# Sequence changes in a nanobody designed against a bacterial DUF1844 protein

The target, a DUF1844 domain-containing protein from bacteria: MKKDSRPFDSAQGRPEAGDPRPKEPKLPPVDFTTFILSLASSVQVHLGLIANPATGKPEKNLELAKQTIDLLGLMEEKTKGNLTSDEGQILQHILHDLRIQFVEAKQ

The starting nanobody, numbered sequentially rather than by an antibody scheme: QVQLQESGGGLVQAGGSLRLSCAASGSFHSDNPMGWYRQAPGKQREFVAISFMTVKFEAGSVKGRFTISRDNAKNTVYLQMNSLEPEDTAVYYCNVRENGEKYWGQGTQVTVSA

Computed backbone of the complex, before any changes:
Amino acid sequence: MKKDSRPFDSAQGRPEAGDPRPKEPKLPPVDFTTFILSLASSVQVHLGLIANPATGKPEKNLELAKQTIDLLGLMEEKTKGNLTSDEGQILQHILHDLRIQFVEAKQ
Amino acid sequence: QVQLQESGGGLVQAGGSLRLSCAASGSFHSDNPMGWYRQAPGKQREFVAISFMTVKFEAGSVKGRFTISRDNAKNTVYLQMNSLEPEDTAVYYCNVRENGEKYWGQGTQVTVSA
């Protein structure tokens, strides 16, 4: 559909095996649920529950994990009364689970 | 457009297990969120589980008993339901988010008898 301002194959259409550039990812449409799930993924990386994409290894950064959890909590407060029922339920469950995981990761 | 086809519901005795499946077809990004919700008679629809990339969340009321899993090659999400209780009786709906829209399956009835 997009007329080629940067076609998918510009970096990958080459036969040369030595080009390390990854394919440009297809960006999903932005919506609130997808956004908070992306932040939750980042928290789990910083808790060491998911491998760090840059190193391929689990690495803890509890300060960043806490900061991102607090950001999600701020978003819950600032969006109070303005979320659909689905969005609110998912955010509530995400925050609940991440806070438990954070406490467990401190031990 | 995204079309969802659910299967796996039915009648089961308390303590039993069921596995729900939901296949998505049409224009669909394999890494978009897919999940399960349920609605018991006279109650609001409630979140059960969601899968996005490597992230999975199950609602506290089903954690440890229900497990969401995903096969991106088949664009299919599963809900393994173990240790079923009568309060799990509900219509279970598959959900996927694509292009800023929410798509719902038709729902599949799960009935757990005492």
């Amino acid at each position: 559909m997009k007329k080629d301002s940067r076609p998918f194959d510009s970096a990958q259409g080459r036969p040369e095996a030595g080009d390390p550039r990854p394919k440009e990812p297809k960006l999903p449409p932005v919506d609130f649920t997808t956004f908070i799930l992306s932040l939750a993924s980042s928290v789990q990386v910083h808790l060491g529950l998911i491998a760090n994409p840059a190193t391929g290894k689990p690495e803890k950064n509890l300060e960043l994990a806490k900061q991102t959890i607090d950001l999600l909590g701020l978003m819950e407060e600032k969006t109070k009364g303005n979320l659909t029922s689905d969005e609110g339920q998912i955010l509530q469950h995400i925050l609940h689970d991440l806070r438990i995981q954070f406490v467990e990761a401190k031990q | 457009q995204v079309q969802l086809q659910e299967s796996g519901g039915g009648l089961v005795q308390a303590g039993g297990s069921l596995r729900l499946s939901c296949a998505a077809s049409g224009s669909f990004h394999s890494d978009n969120p897919m999940g399960w919700y349920r609605q018991a008679p006279g109650k609001q629809r409630e979140f059960v589980a969601i899968s996005f990339m490597t992230v999975k969340f199950e609602a506290g009321s089903v954690k440890g008993r229900f497990t969401i899993s995903r096969d991106n090659a088949k664009n299919t999400v599963y809900l393994q339901m173990n240790s079923l209780e009568p309060e799990d009786t509900a219509v279970y709906y598959c959900n996927v988010r694509e292009n800023g829209e929410k798509y719902w399956g038709q729902g599949t009835q799960v009935t757990v008898s005492a």

All structures here are computed, and the effect of each replacement is inferred from the modelled interface rather than measured.

## 1. E58→Y

Replacing E58 in the binder's CDR2 with tyrosine leaves predicted binding about the same. The glutamate only grazes target D97, and the tyrosine only grazes target H93. Removing a negative charge near an aspartate might seem useful, but both side chains appear too peripheral to matter much. The starting design remains the reference, the best design so far.

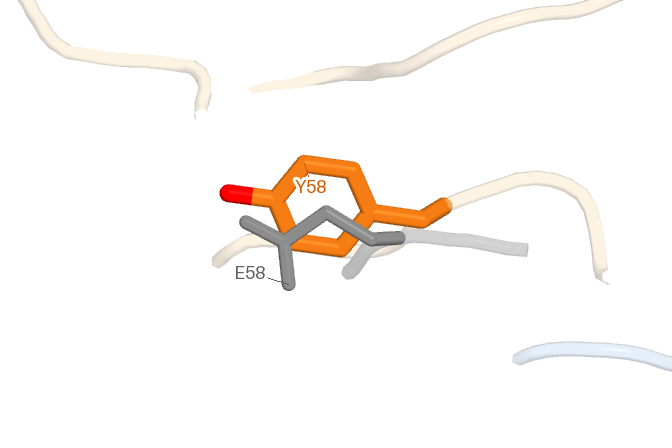
E58→Y, with the old side chain in gray and the new one in orange; target residues, blue in these close-ups, are too distant to be drawn here. Each close-up shows one of several predicted models, with close polar atoms joined by dashes; the text follows the consensus of the predictions, so the two can differ.

## 2. T54→E

T54→E, also in CDR2, is expected to help. Threonine hardly reaches target I50, a loop residue, whereas glutamate packs against it. Isoleucine offers no partner for a charge, so the benefit probably comes from the longer side chain laying its methylene groups on a nonpolar surface. This variant becomes the reference.

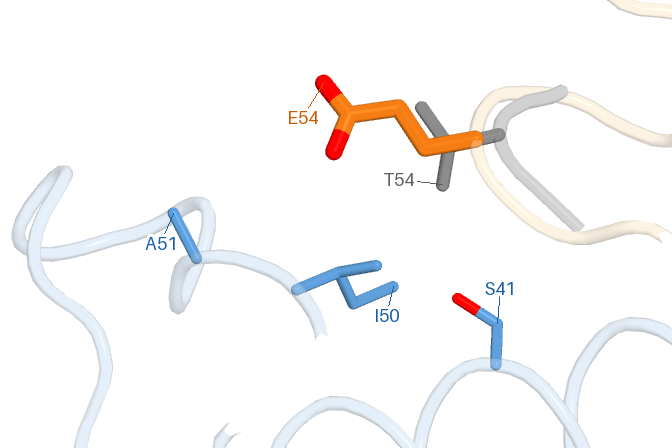
T54→E beside target S41, I50 and A51.

## 3. E54→Q

With E54→Q, the prediction is essentially unchanged. Glutamine brushes target I50 and A51, a lighter contact than glutamate's packing on I50. The two side chains are nearly the same size, so the tie suggests that reach matters more here than charge. The reference keeps E54.

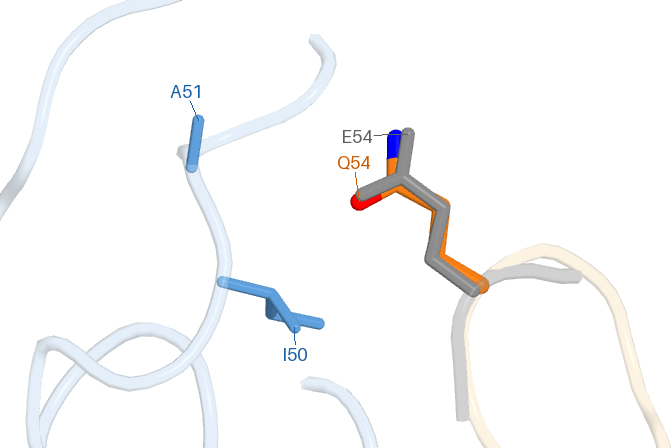
E54→Q beside target I50 and A51.

## 4. R97→H

The CDR3 replacement R97→H is predicted to boost binding. Arginine packs on target D31 and T33 and forms salt bridges with D31 and D86. Histidine keeps the packing and hydrogen-bonds to D31, giving up the salt bridges. Meanwhile, binder K102 gains a salt bridge with target E87.

Salt bridges at a surface compete with water and require a flexible side chain to hold still, so they can be worth less than they look. The compact ring may fit better, and the new K102 pairing may contribute. H97 is carried forward in the new reference.

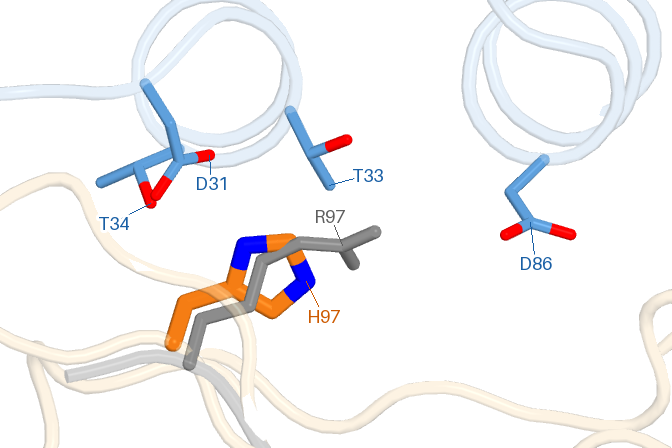
R97→H with target D31, T33, T34 and D86.

## 5. F52→Y, V55→I and A59→I

Three CDR2 replacements, F52→Y, V55→I and A59→I, together give a predicted loss. F52 lies on target T34, L37 and S38, and tyrosine retains only the first two. I55 adds target A40 to valine's contact with S41, and I59 packs on target H93, which alanine scarcely touches.

The added packing does not translate into a better design. The tyrosine hydroxyl could be awkward against the helix, or I59 could be too bulky, but this variant cannot separate the effects. None of the changes is kept.

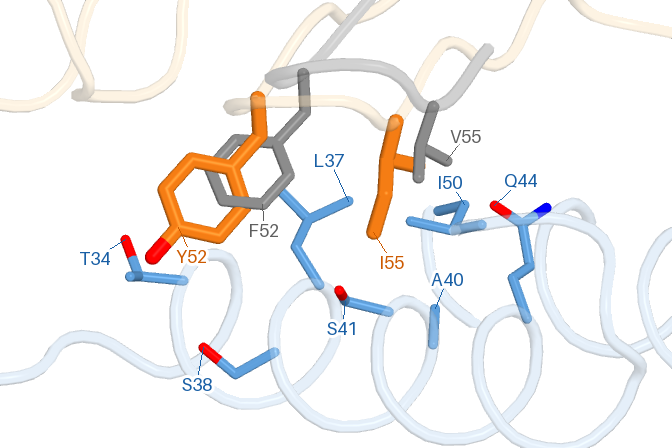
F52→Y and V55→I near target T34, L37, S38, A40 and S41.

## 6. F52→L, E54→Q and A59→D

The variant combining F52→L, E54→Q and A59→D is predicted to bind far more weakly. The nanobody adopts a different pose. L52 sits on target A40, I94 and L98, away from phenylalanine's site on T34, L37 and S38, and Q54 has no stable contact. D59 packs on and hydrogen-bonds to target H93, but brings its negative charge close to target D97.

Since E54→Q is neutral alone, suspicion falls on the lost aromatic ring, the charge repulsion, or both. The reference stands.

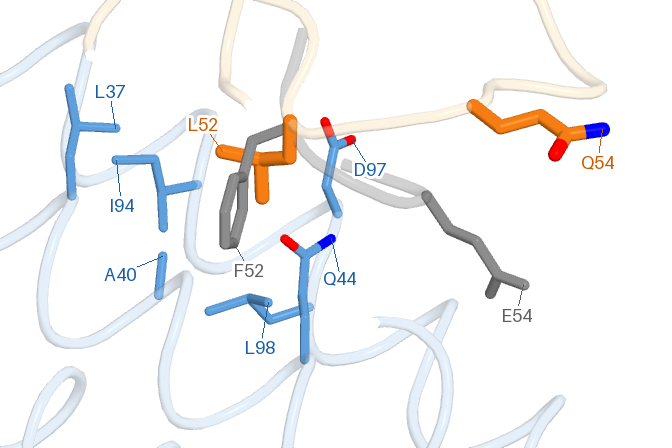
F52→L and E54→Q, with the old binder laid onto the new pose, near target L37, A40, I94 and L98.

## 7. S30→D

S30→D in CDR1 makes no appreciable difference to the score. Neither serine nor aspartate holds a steady contact with the target, so the added charge has no evident partner to attract or repel. The reference retains S30.

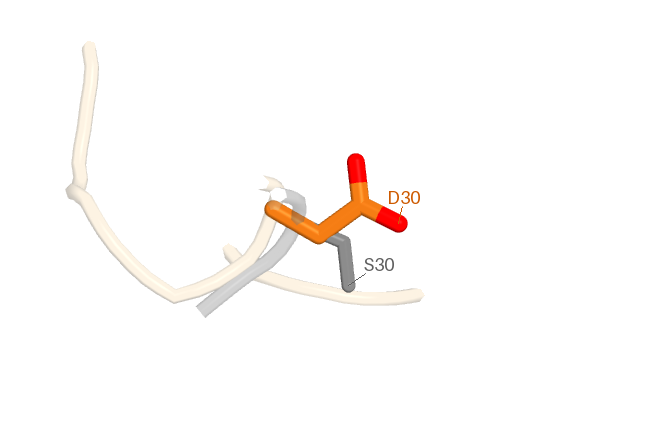
S30→D, with no target residue close enough to be drawn.

## 8. I50→T

Changing the binder's own I50, in CDR2, to threonine is expected to hurt. Isoleucine packs on target L37 and I90, hydrophobic residues from two helical stretches. Threonine barely reaches L37 and loses I90, and the nanobody docks differently. A shorter, more polar side chain probably leaves this greasy space underfilled. I50 stays.

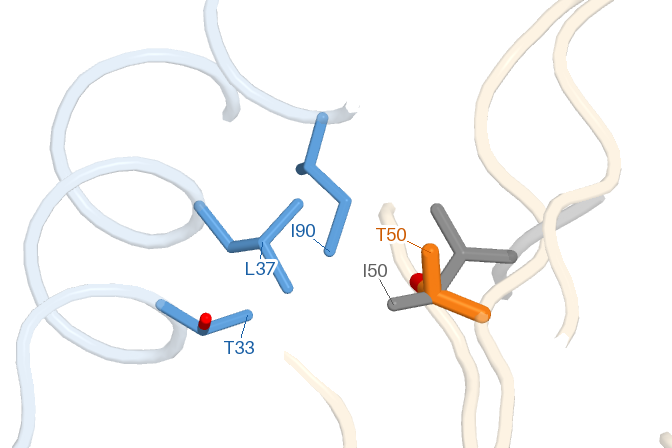
Binder I50→T with target T33, L37 and I90.

## 9. E54→L, N99→W and K102→H

Pairing E54→L in CDR2 with N99→W and K102→H in CDR3 brings a large predicted loss. In the altered pose, L54 leaves target I50 and only skims D97. N99 lightly touches target P28 and P29, whereas W99 packs on S42, V45, H46 and P53. H102 rests on target P28 and T34, and lysine's salt bridge to E87 is gone.

A large aromatic can find new packing in a poorer overall arrangement, as appears to happen here. No single replacement can be blamed, and all are dropped.

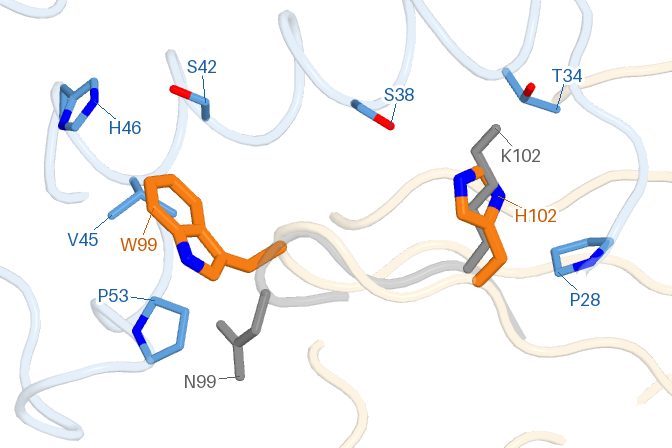
N99→W and K102→H, with the old binder laid onto the new pose, near target P28, T34, S42, V45, H46 and P53.

## 10. N99→D, G100→R and K102→R

A CDR3 variant with N99→D, G100→R and K102→R is inferior by the score. The pose shifts. D99 brushes target P29, V30 and D31 in place of P28 and P29, while R100 brushes only V30, where glycine also skims P29 and D31. R102 forms a salt bridge with target D86 instead of E87, and binder H29 gains packing on target K26.

Position 102 keeps an acidic partner, so the cost may lie in losing glycine's flexibility or in placing an aspartate near target D31. These remain guesses, and the reference is unchanged.

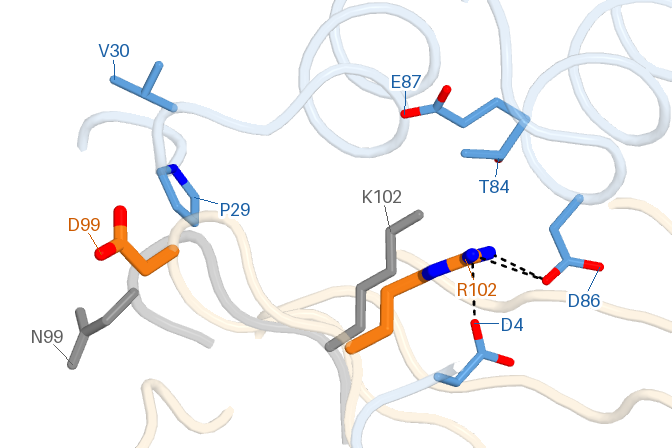
K102→R and N99→D, with the old binder laid onto the new pose, near target P29, V30, D86 and E87.

## 11. F57→Y

F57→Y in CDR2 is predicted to diminish binding sharply. Phenylalanine nestles among target L37, A40, I94, D97 and L98. Tyrosine keeps these contacts except for L98.

That small difference hardly explains so large an effect. A likely reason is that the site is tight and mostly nonpolar, so an added hydroxyl must shed water and find room without adequate compensation. The reference keeps F57.

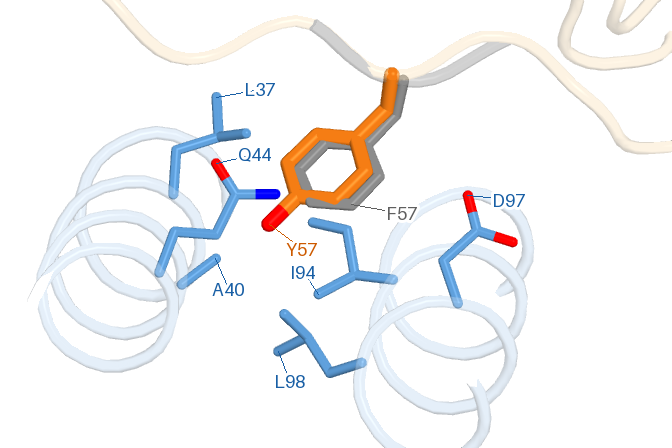
F57→Y among target L37, A40, I94, D97 and L98.

## 12. F52→L, E54→M and G100→Y

Together, F52→L and E54→M in CDR2 and G100→Y in CDR3 are expected to hurt badly. The variant has no reliable modelled pose, so its contacts cannot be read. It replaces the ring on target T34, L37 and S38, the glutamate on target I50, and the glycine beside target P29 to D31.

Both variants containing F52→L fare very poorly, which hints that the ring matters, although each carries other changes. This one is set aside.

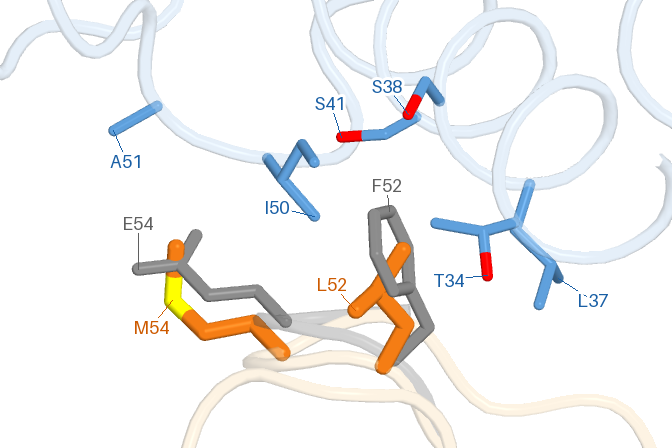
F52→L and E54→M, with the variant laid onto the earlier design's pose, near target T34, L37, S38 and I50.

## 13. A59→R

On its own, A59→R produces a large predicted loss. Alanine sits lightly against target H93. With arginine, the nanobody takes another pose, in which the new side chain merely grazes target D86.

Acidic target D97 lies near this part of CDR2, yet no salt bridge to it appears. The original arrangement may lack room for a long side chain, which would also fit the losses in the variants carrying I59 and D59. Alanine is retained.

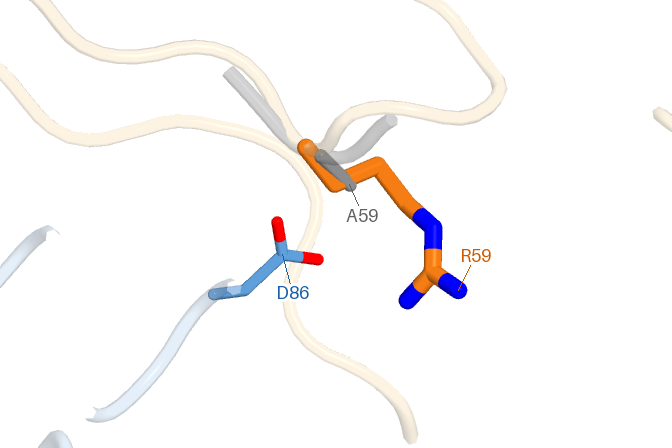
A59→R, with the old binder laid onto the new pose, near target D86.

## 14. V55→L

With V55→L in CDR2, the nanobody is predicted to bind more weakly. Valine packs on target S41, and leucine extends to L37 and A40 as well. The contacts alone do not explain the loss. Leucine branches farther from the backbone than valine, and that shape may suit the binder's loop less well. The reference keeps V55.

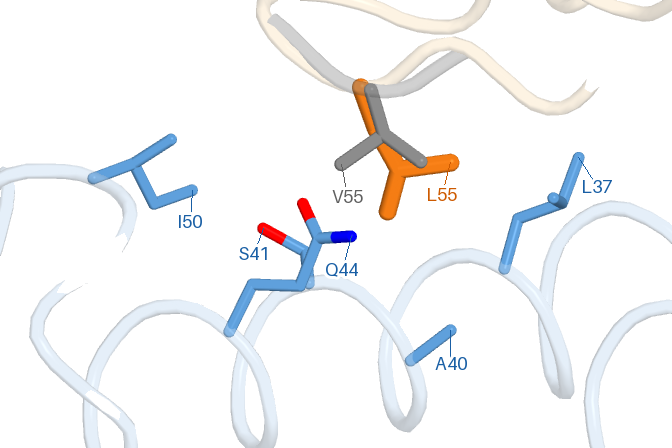
V55→L beside target L37, A40 and S41.

## 15. E54→Q, V55→I and E58→Y

Combining E54→Q, V55→I and E58→Y in CDR2 gives a predicted gain. Q54 preserves the packing on target I50. I55 spreads from target S41 onto L37 and A40, and Y58 lightly touches both H93 and D97, where glutamate grazes only D97. Binder K102 also gains packing on target E87.

I55 reaches the same residues as leucine while keeping valine's branching next to the backbone. It is a plausible contributor, since the other two replacements are neutral individually. However, it is never tested alone and also appears in the weaker variant 5, so the credit belongs to the combination. All three enter the new reference.

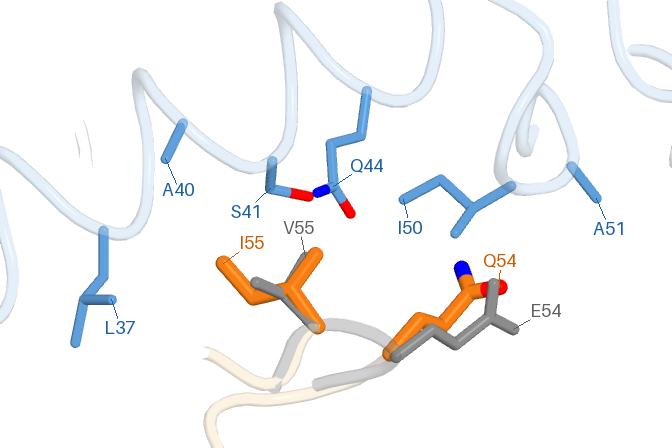
V55→I and E54→Q with target L37, A40, S41, I50 and A51.

## 16. F57→R, Y58→L and K102→Y

The variant with F57→R and Y58→L in CDR2 and K102→Y in CDR3 is far inferior by the score. No dependable pose emerges. In the reference, F57 fills the site around target L37, I94 and L98, Y58 skims H93 and D97, and K102 hydrogen-bonds to T84 and forms salt bridges with D86 and E87.

Putting a charge at a nonpolar site while removing one from an acidic patch could account for the result, though the effects cannot be separated. The reference stands.

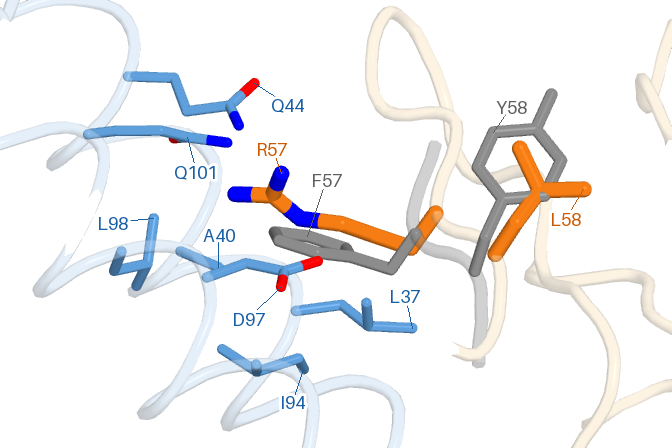
F57→R and Y58→L, with the variant laid onto the earlier design's pose, near target L37, A40, I94, D97 and L98.

## The final design and what the target favors

Variant 15 is the best overall. It differs from the start by T54→Q, V55→I, E58→Y and R97→H, has a confidently modelled interface, and is predicted to bind far more tightly.

Its sequence: QVQLQESGGGLVQAGGSLRLSCAASGSFHSDNPMGWYRQAPGKQREFVAISFMQIKFYAGSVKGRFTISRDNAKNTVYLQMNSLEPEDTAVYYCNVHENGEKYWGQGTQVTVSA

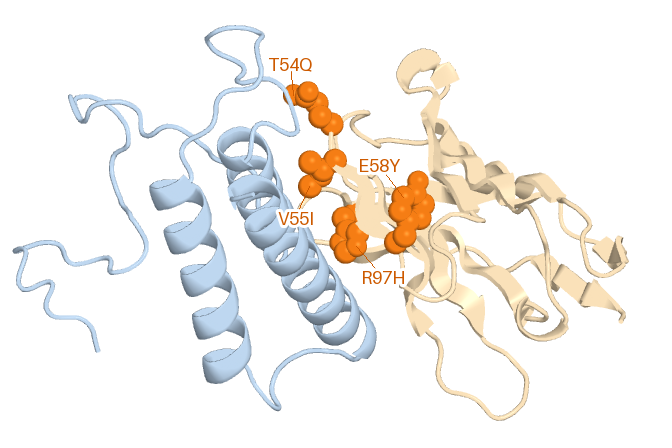
The final complex, with the target in pale blue, the binder in pale orange and the side chains that differ from the start as orange spheres.

The predictions favor a hydrophobic center on the target's helices. Binder F57 covers target L37, A40, I94 and L98, binder I50 spans L37 and I90, and F52 lies on T34, L37 and S38. Single replacements support phenylalanine at 57 and isoleucine at 50, while the case for F52 rests on combined changes. Beside them, binder position 55 does well with valine or isoleucine, and position 54 with glutamate or glutamine, long enough to reach target I50.

Polar contacts surround this center. Histidine is favored over arginine at binder position 97, next to target D31 and T33. K102 supplies a positive charge for target D86 and E87, and the backbone of G100 hydrogen-bonds to that of target P29. Other binder residues contribute contacts that no variant tests: P33 packs on target T34 and L37, Y37 and W104 on D86, and F47 on Q89, I90 and H93, while K63 pairs with D97.

The predictions argue against added polarity at binder positions 50 and 57, leucine at 55, and enlarging A59. They also favor keeping the established pose, since every variant that moves away from it is predicted to bind more weakly, whatever new contacts it makes.